Q: How does a nanobody grip a largely helical surface where lysines, arginines and acidic side chains lie among exposed tyrosines? The target is phosphoribosyl-ATP pyrophosphatase.

Target sequence: MDYLQELWEVILNRVKNPREGSYTSKIAMKGKGYAARKVGEEAVEVIVAALEEGKDSLVYEAADLIYHLMVLLAISGVSWEEVVKELESRARHRGGGSAGSGG

Starting nanobody: QVQLVQSGGGLVQAGGSLRLSCAASVRLSRIYLIGWYRQAPGKQRELVADILAHGDPDYADSGKGRFTISRDNAKNTVYLQMNRLKPEDTAVYYCHALYDYVTDAAAWGQGTQVTVSS

Co-folded model of the target and the binder:
Amino acid sequence: MDYLQELWEVILNRVKNPREGSYTSKIAMKGKGYAARKVGEEAVEVIVAALEEGKDSLVYEAADLIYHLMVLLAISGVSWEEVVKELESRARHRGGGSAGSGG
Amino acid sequence: QVQLVQSGGGLVQAGGSLRLSCAASVRLSRIYLIGWYRQAPGKQRELVADILAHGDPDYADSGKGRFTISRDNAKNTVYLQMNRLKPEDTAVYYCHALYDYVTDAAAWGQGTQVTVSS
Repeated sequence: MDYLQELWEVILNRVKNPREGSYTSKIAMKGKGYAARKVGEEAVEVIVAALEEGKDSLVYEAADLIYHLMVLLAISGVSWEEVVKELESRARHRGGGSAGSGG
Repeated sequence: QVQLVQSGGGLVQAGGSLRLSCAASVRLSRIYLIGWYRQAPGKQRELVADILAHGDPDYADSGKGRFTISRDNAKNTVYLQMNRLKPEDTAVYYCHALYDYVTDAAAWGQGTQVTVSS
């Protein structure tokens, strides 16, 4: 299921076409600095959930972190696809380099 | 299925104070935006104040300088302190919590009447 791409498209639309009653639009209108701080806050919540809380909390906070990261990316003009391609490139260079040309 | 239970409100003379409370059925950290709207008879529901999960409050002009929104995470409760009340503050006040940032799904409290007499 490609839900992360669907989520990204919703987020990008709410950033580029602000809408009343939209949390994403409200965060984007507060600006890049605010969105960046939210990413940091959610990262701390993930850490706390992993170390001191249960699996349900960790899943919740991890999803929240991914969401807020996507908002920051959208404000910054970086697409989710670019991040995924960067990760794929790292995997292909390790695996592909070893298998395809030298290993 | 976030449930919001409001308390406070009532009748007060102009110049008086009231504190509204809104208790959530989930941790406030899982509510992205929470606050109050109000609706006077024959008027549209309007924002009064709201506060983000980490405590960044916003106020409508109608209550700026007189109203204070605050959070108590331990009690899962948000408060609206209303000071120097005026007859034009008379309305039903509704707690509102936004808990799904993809759909912007929200919950509403049951409403609390605030009546300010001259």

A: It has to pair charges and cover rings well enough to repay the cost of displacing water. All structures and binding effects here are predictions, and none is measured. Numbering runs sequentially along each chain, with no antibody scheme. Every mutation is in the binder, and each design is built on and compared with the baseline, the best design so far.

Q: What does p.Asp104Thr do in CDR3?

A: It is predicted to impair binding. Binder Asp104 forms a salt bridge with target Arg14, rests against target Ser22 and hydrogen-bonds to the backbone of target Tyr23. Threonine has no charge to offer the arginine, which may explain the loss, although this design cannot be placed reliably on the target.

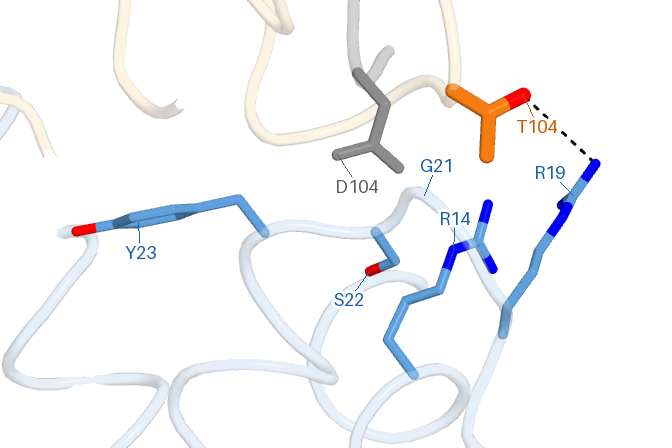
The p.Asp104Thr mutation near target Arg14, Ser22 and Tyr23, with the old side chain gray, the new one orange and target residues blue. Throughout, dashed lines are the polar contacts of just the one model drawn; the text goes by what most predictions agree on, which may be fewer bonds.

Q: And p.Arg30Thr, in CDR1?

A: This is predicted to be tolerated, and the baseline stays. Like the arginine, binder Thr30 leans on target Tyr60, and it adds a backbone hydrogen bond to that residue. Elsewhere, binder Leu52 loses touch with target Lys26, and binder Val102 with target Leu7. A positive charge seems dispensable at position 30.

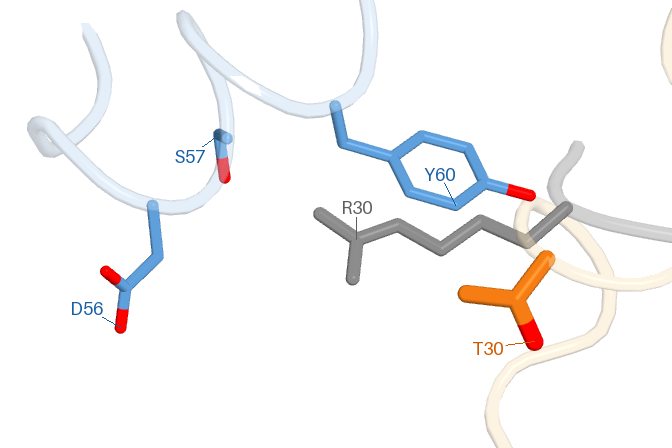
The p.Arg30Thr mutation beside target Tyr60.

Q: How does p.Tyr32Val fare in the same loop?

A: Predicted affinity is about level, so the tyrosine remains. Binder Tyr32 lies against target Tyr23 and Asp64 and hydrogen-bonds to target Tyr60 and Asp64. Valine's side chain cannot make those bonds, but the design's pose is uncertain, and the contacts do not explain why it holds up.

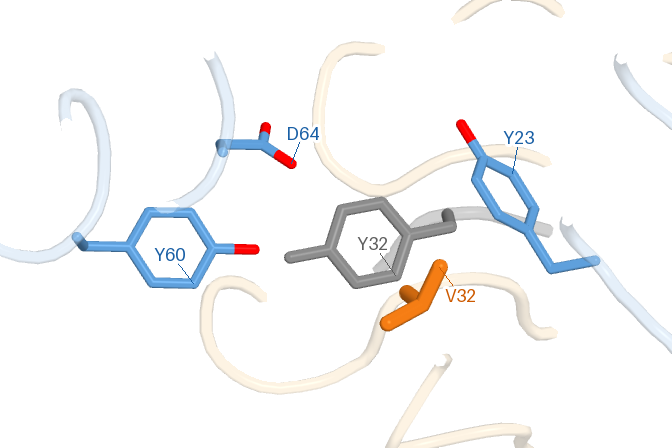
The p.Tyr32Val mutation with target Tyr23, Tyr60 and Asp64.

Q: What about p.Tyr32Arg?

A: Predicted affinity barely moves, and the baseline stands. Binder Arg32 keeps the contact with target Tyr23 and the hydrogen bond to target Tyr60, while forming a salt bridge with target Asp64. Its long stem and charged tip apparently substitute for the ring and hydroxyl without bettering them.

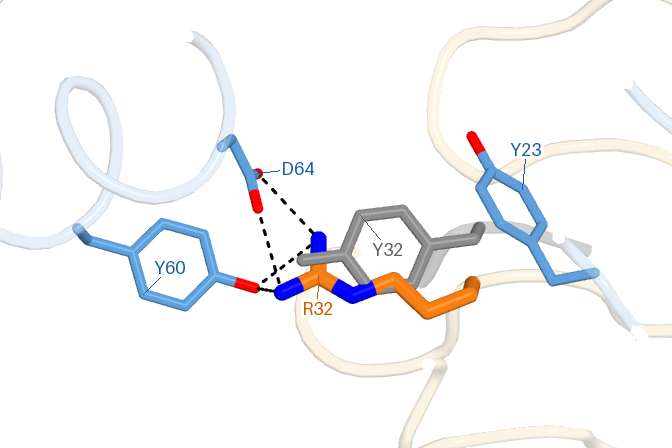
The p.Tyr32Arg mutation among target Tyr23, Tyr60 and Asp64.

Q: What follows from p.Asp104Gln?

A: Predicted affinity falls. Glutamine can hydrogen-bond, but it is neutral and longer than the aspartate that links target Arg14 to the backbone of target Tyr23. Either difference could matter, and no dependable pose emerges to separate them.

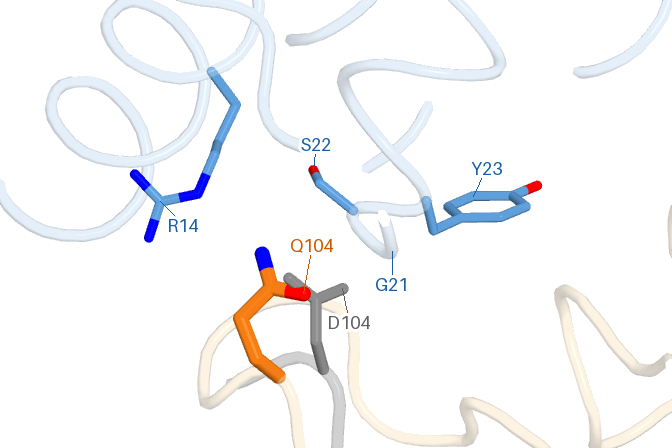
The p.Asp104Gln mutation near target Arg14, Ser22 and Tyr23.

Q: And p.Asp104Ser?

A: It is predicted to diminish binding, so Asp104 stays. The binding geometry is again unresolved, but a small polar side chain seems insufficient, plausibly because a hydroxyl cannot replace the salt bridge to target Arg14.

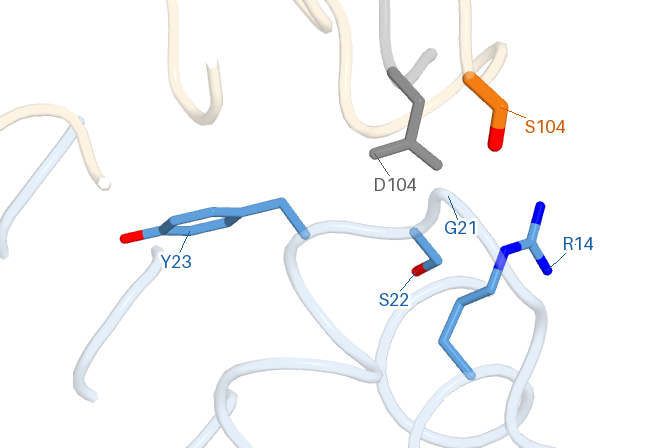
The p.Asp104Ser mutation beside target Arg14, Gly21, Ser22 and Tyr23.

Q: What happens with p.Arg30Ser, p.Leu52Tyr and p.Asp104Pro together?

A: The combination is predicted to be damaging and is dropped. It alters the contact with target Tyr60, enlarges the CDR2 leucine lying among target Tyr23, Lys26, Lys30 and Tyr34, and removes the acid facing target Arg14. That last loss fits the earlier designs, but the pose is doubtful and no single mutation can be blamed.

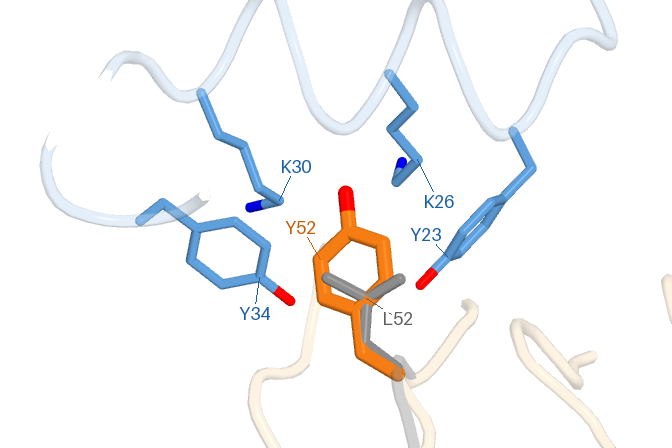
The p.Leu52Tyr mutation, with the variant laid onto the earlier design's pose, near target Tyr23, Lys26, Lys30 and Tyr34.

Q: How about p.Asp58Asn, in CDR2?

A: Predicted affinity decreases, and the aspartate is retained. Binder Asp58 forms salt bridges with target Lys26 and Lys30. Asparagine has nearly the same shape without the charge, so electrostatics is the likely cause, though the model gives no trustworthy view of the new contacts.

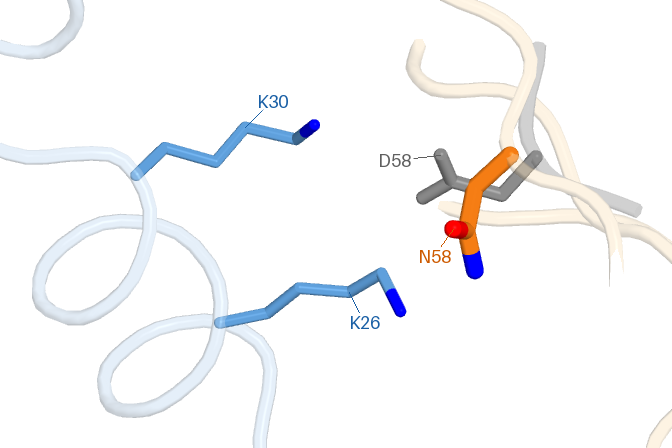
The p.Asp58Asn mutation facing target Lys26 and Lys30.

Q: What does p.Tyr101Ser do in CDR3?

A: It is predicted to improve binding and becomes the baseline. Binder Tyr101 touches target Tyr23 and Tyr67 and hydrogen-bonds to target Asp64. Serine gives up that bond but still meets both tyrosines, and neighboring binder Val102 now reaches target Tyr67. The smaller residue may let the loop settle more comfortably against the rings.

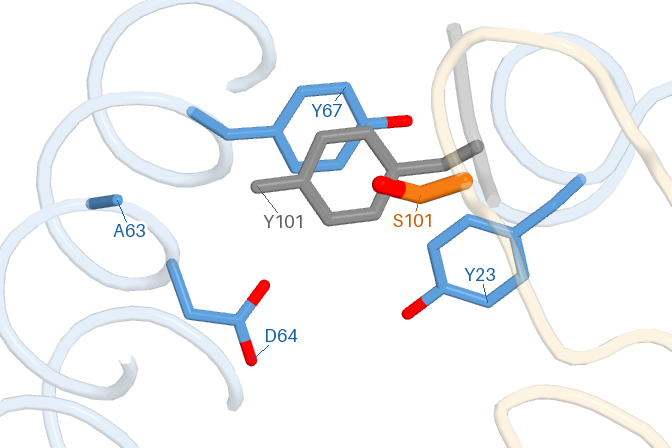
The p.Tyr101Ser mutation with target Tyr23, Asp64 and Tyr67.

Q: And p.Asp104Glu on that baseline?

A: Predicted affinity falls sharply, and the mutation is discarded. Glutamate keeps the charge but adds a methylene, which may spoil the fit between target Arg14 and the loop carrying target Ser22 and Tyr23. The pose is too uncertain to confirm this, yet charge alone appears insufficient.

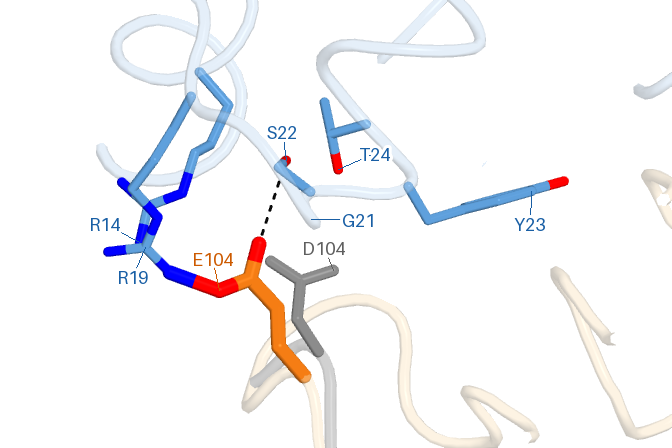
The p.Asp104Glu mutation near target Arg14, Arg19, Ser22 and Tyr23.

Q: What is the effect of p.Asp56Thr in CDR2?

A: It is predicted to impair binding, leaving the baseline as it is. Binder Asp56 lies against target Lys30 in a salt bridge, whereas threonine only grazes that lysine. Binder Val102 also loses target Tyr67. As at position 58, an acid seems to suit this basic patch.

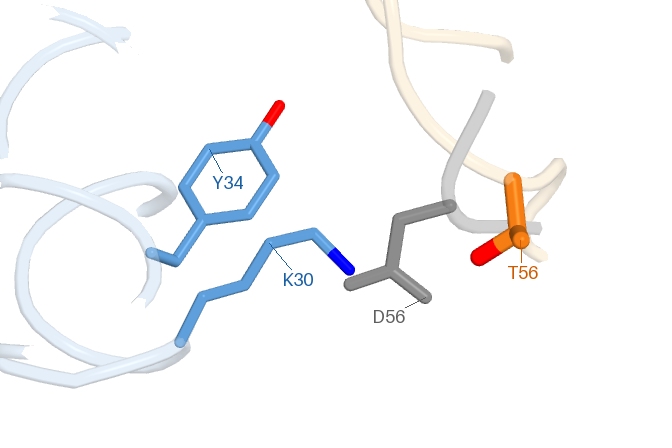
The p.Asp56Thr mutation beside target Lys30 and Tyr34.

Q: What about combining p.Arg27Leu, p.Leu33Gly and p.Asp104Ser?

A: This is predicted to be severely damaging and is not kept. In CDR1, binder Arg27 only brushes target Glu53, while binder Leu33 rests on target Lys26, a contact glycine has no side chain to make. Ser104 is already unfavorable alone in the starting design. With no reliable placement, each mutation's share is unknown.

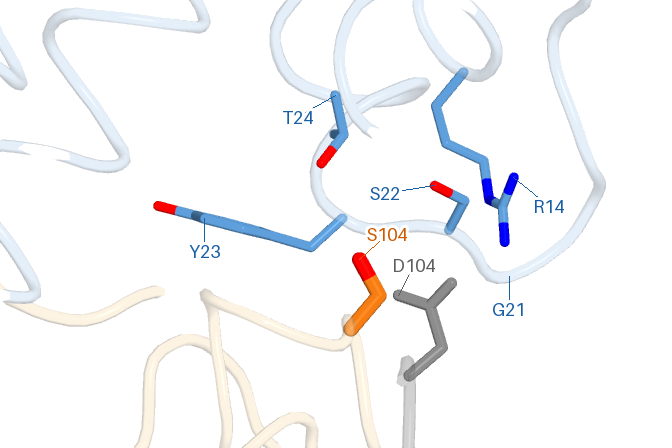
The p.Asp104Ser mutation from this combination, near target Arg14, Ser22 and Tyr23.

Q: How does p.Leu52Asp fare?

A: Predicted affinity rises greatly, making this the new baseline. Binder Leu52 sits against target Tyr23, Lys26, Lys30 and Tyr34. Aspartate instead hydrogen-bonds to target Tyr34 and forms a salt bridge with target Lys38, despite the like charge of target Glu41 nearby.

Its neighbors adjust too. Binder His54 gains a hydrogen bond to target Glu45, binder Leu33 reaches target Tyr23, and binder Asp56 switches its salt bridge from target Lys30 to Arg37, while binder Val102 loses target Tyr67. The benefit probably comes from this wider polar network as well as the new ion pair.

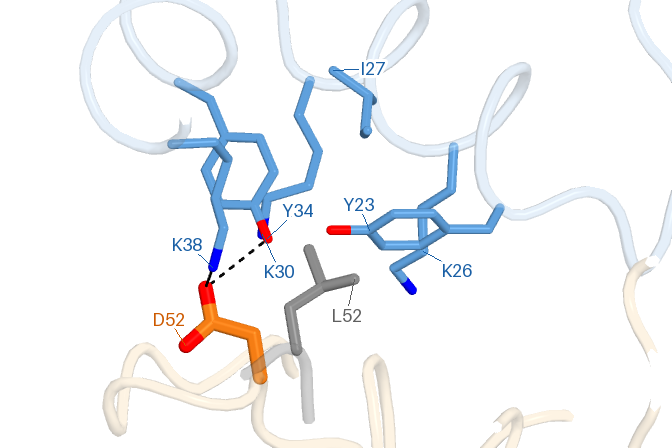
The p.Leu52Asp mutation among target Lys26, Lys30, Tyr34 and Lys38.

Q: And p.Tyr99His, in CDR3?

A: Predicted affinity is essentially unchanged, and Tyr99 stays. Neither ring makes a persistent contact with the target, so the exchange has little to gain or lose at the interface.

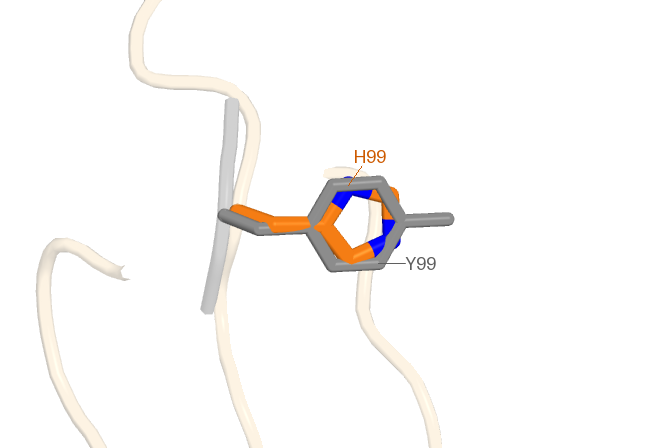
The p.Tyr99His mutation, with no target residue close enough to be drawn.

Q: What comes of p.Leu33Met, p.Ser101Phe and p.Asp104Glu together?

A: They are predicted to diminish binding and are set aside. Binder Met33 keeps target Lys26 and binder Phe101 keeps target Tyr67, but both lose target Tyr23. Binder Glu104 forms salt bridges with target Arg14 and Arg19 and hydrogen-bonds to target Ser22, yet lacks aspartate's bond to the backbone of target Tyr23. Binder Val102 also leaves target Leu7. The retreat from that central tyrosine may outweigh the added salt bridge, though the mutations' effects cannot be separated.

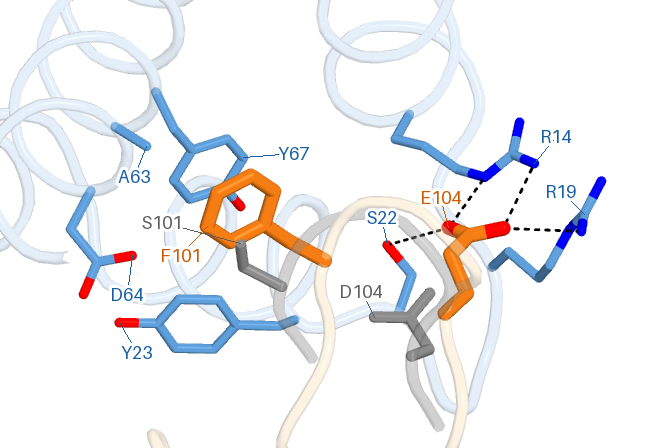
The p.Asp104Glu and p.Ser101Phe mutations with target Arg14, Arg19, Ser22, Tyr23 and Tyr67.

Q: What does p.Leu33Phe do?

A: Predicted affinity decreases steeply, so the leucine remains. Phenylalanine keeps the contacts with target Tyr23 and Lys26 and extends to target Lys30 and Tyr34. However, binder Asp52 swaps target Lys38 for Arg37 and moves away from target Glu41, and binder His54 loses its bond to target Glu45. The bulky ring seems to push CDR2 out of its favorable arrangement, so touching more of the target brings no benefit.

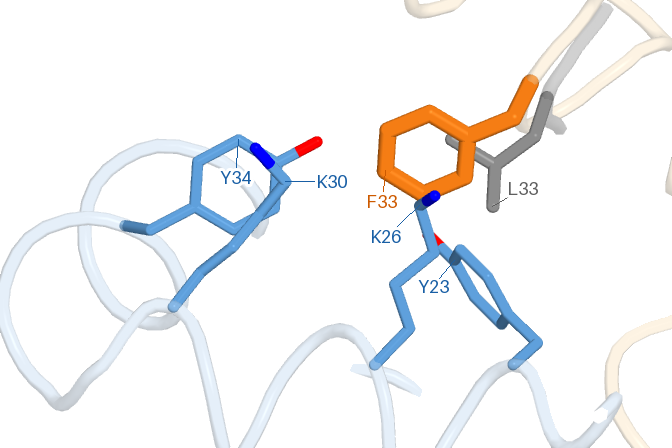
The p.Leu33Phe mutation against target Tyr23, Lys26, Lys30 and Tyr34.

Q: How about p.Asp52Gly?

A: Predicted affinity falls, and Asp52 is kept. Glycine makes no lasting contact, forfeiting the bonds to target Tyr34 and Lys38. Binder Asp56 takes over target Lys38 but releases target Arg37. This suggests that the aspartate at 52 contributes through its own bonds, beyond simply removing leucine's bulk.

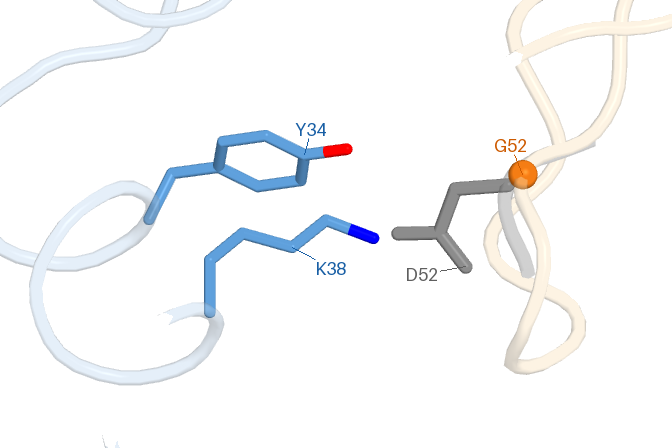
The p.Asp52Gly mutation near target Tyr34 and Lys38.

Q: What happens with p.Arg30Leu, p.Tyr32Ile and p.Val102Gln?

A: The set is predicted to impair binding greatly, and the baseline holds. Binder Leu30 still meets target Tyr60 and adds a backbone hydrogen bond to it. Binder Ile32 keeps target Tyr23 but loses the tyrosine's contacts with target Asp64 and His68. Binder Gln102 stays against target Leu7, trading a backbone hydrogen bond to target Arg14 for a bond to target Tyr3. Binder Asp52 also loses its bond to target Tyr34. Leaving target Asp64 unpaired could be costly, but Val32 is tolerated in the starting design, so the cause remains open.

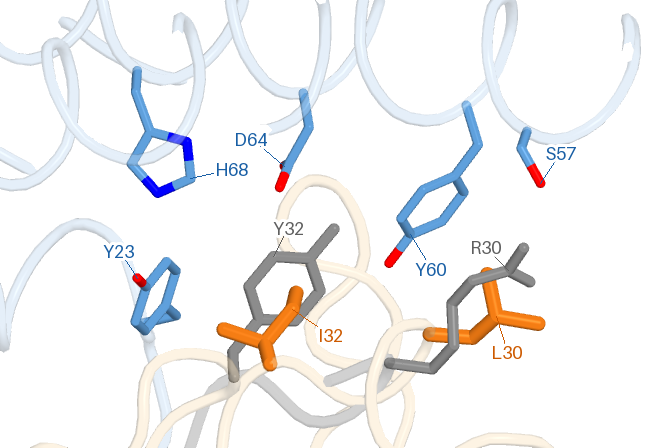
The p.Tyr32Ile and p.Arg30Leu mutations with target Tyr23, Tyr60, Asp64 and His68.

Q: And p.Arg30Lys, p.Asp100Asn and p.Val102Ile?

A: Together they are predicted to boost binding, and all are carried forward. Binder Lys30 preserves the contact with target Tyr60, and binder residue 100 has no stable partner before or after. Binder Ile102 remains against target Leu7, without valine's backbone hydrogen bond to target Arg14. Isoleucine might cover the leucine better, or removing a negative charge might help near target Asp64, but the contacts do not explain the gain and no mutation is isolated.

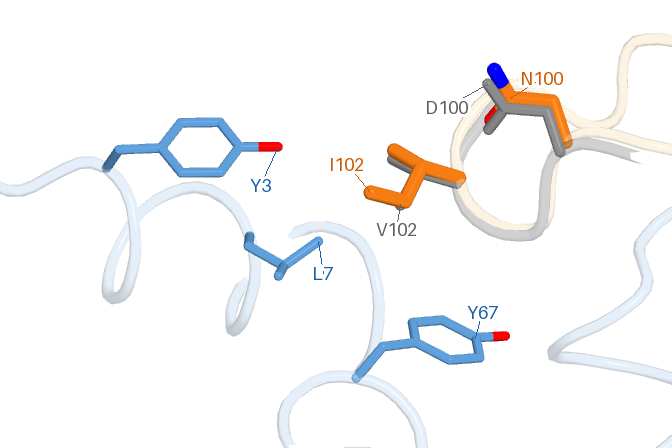
The p.Val102Ile and p.Asp100Asn mutations with target Tyr3, Leu7 and Tyr67.

Q: Which design comes out best overall?

A: That last one, which carries p.Arg30Lys, p.Leu52Asp, p.Asp100Asn, p.Tyr101Ser and p.Val102Ile. Its predicted affinity is far above that of the start, and its interface is modelled with confidence.

Final sequence: QVQLVQSGGGLVQAGGSLRLSCAASVRLSKIYLIGWYRQAPGKQRELVADIDAHGDPDYADSGKGRFTISRDNAKNTVYLQMNRLKPEDTAVYYCHALYNSITDAAAWGQGTQVTVSS

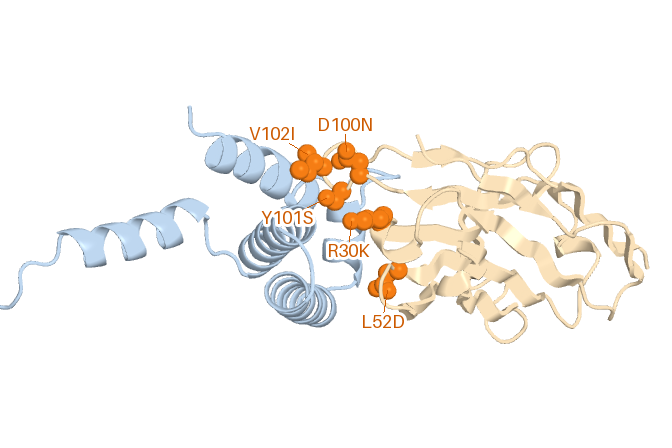
The whole final complex, with the target pale blue, the binder pale orange and side chains that differ from the start as orange spheres.

Q: What does this target want from a binder?

A: The predictions favor an acidic CDR2 facing the target's basic residues. Binder Asp52 pairs with target Tyr34 and Lys38, and binder Asp50 and Asp58 with target Lys26. Binder His54 hydrogen-bonds to target Lys38, Glu41 and Glu45, although neither it nor Asp50 is varied. Binder Asp56 is preferred to threonine, even without a steady contact in the final model.

Around target Tyr23, the predictions favor modest bulk: leucine at binder position 33 and serine at 101, alongside the unvaried Leu98. Binder Tyr32 links that tyrosine to target Asp64, and binder Ile102 offers a hydrophobic side chain to target Leu7. Binder positions 30 and 99 appear more permissive.

At binder position 104, aspartate is favored over every replacement tried. Its bond to the backbone of target Tyr23 persists in the final model while its salt bridge to target Arg14 does not, suggesting that fit matters along with charge. The changes to avoid, by these predictions, are lengthening or neutralizing that residue, removing the acids at binder positions 52, 56 or 58, and crowding position 33 with a ring.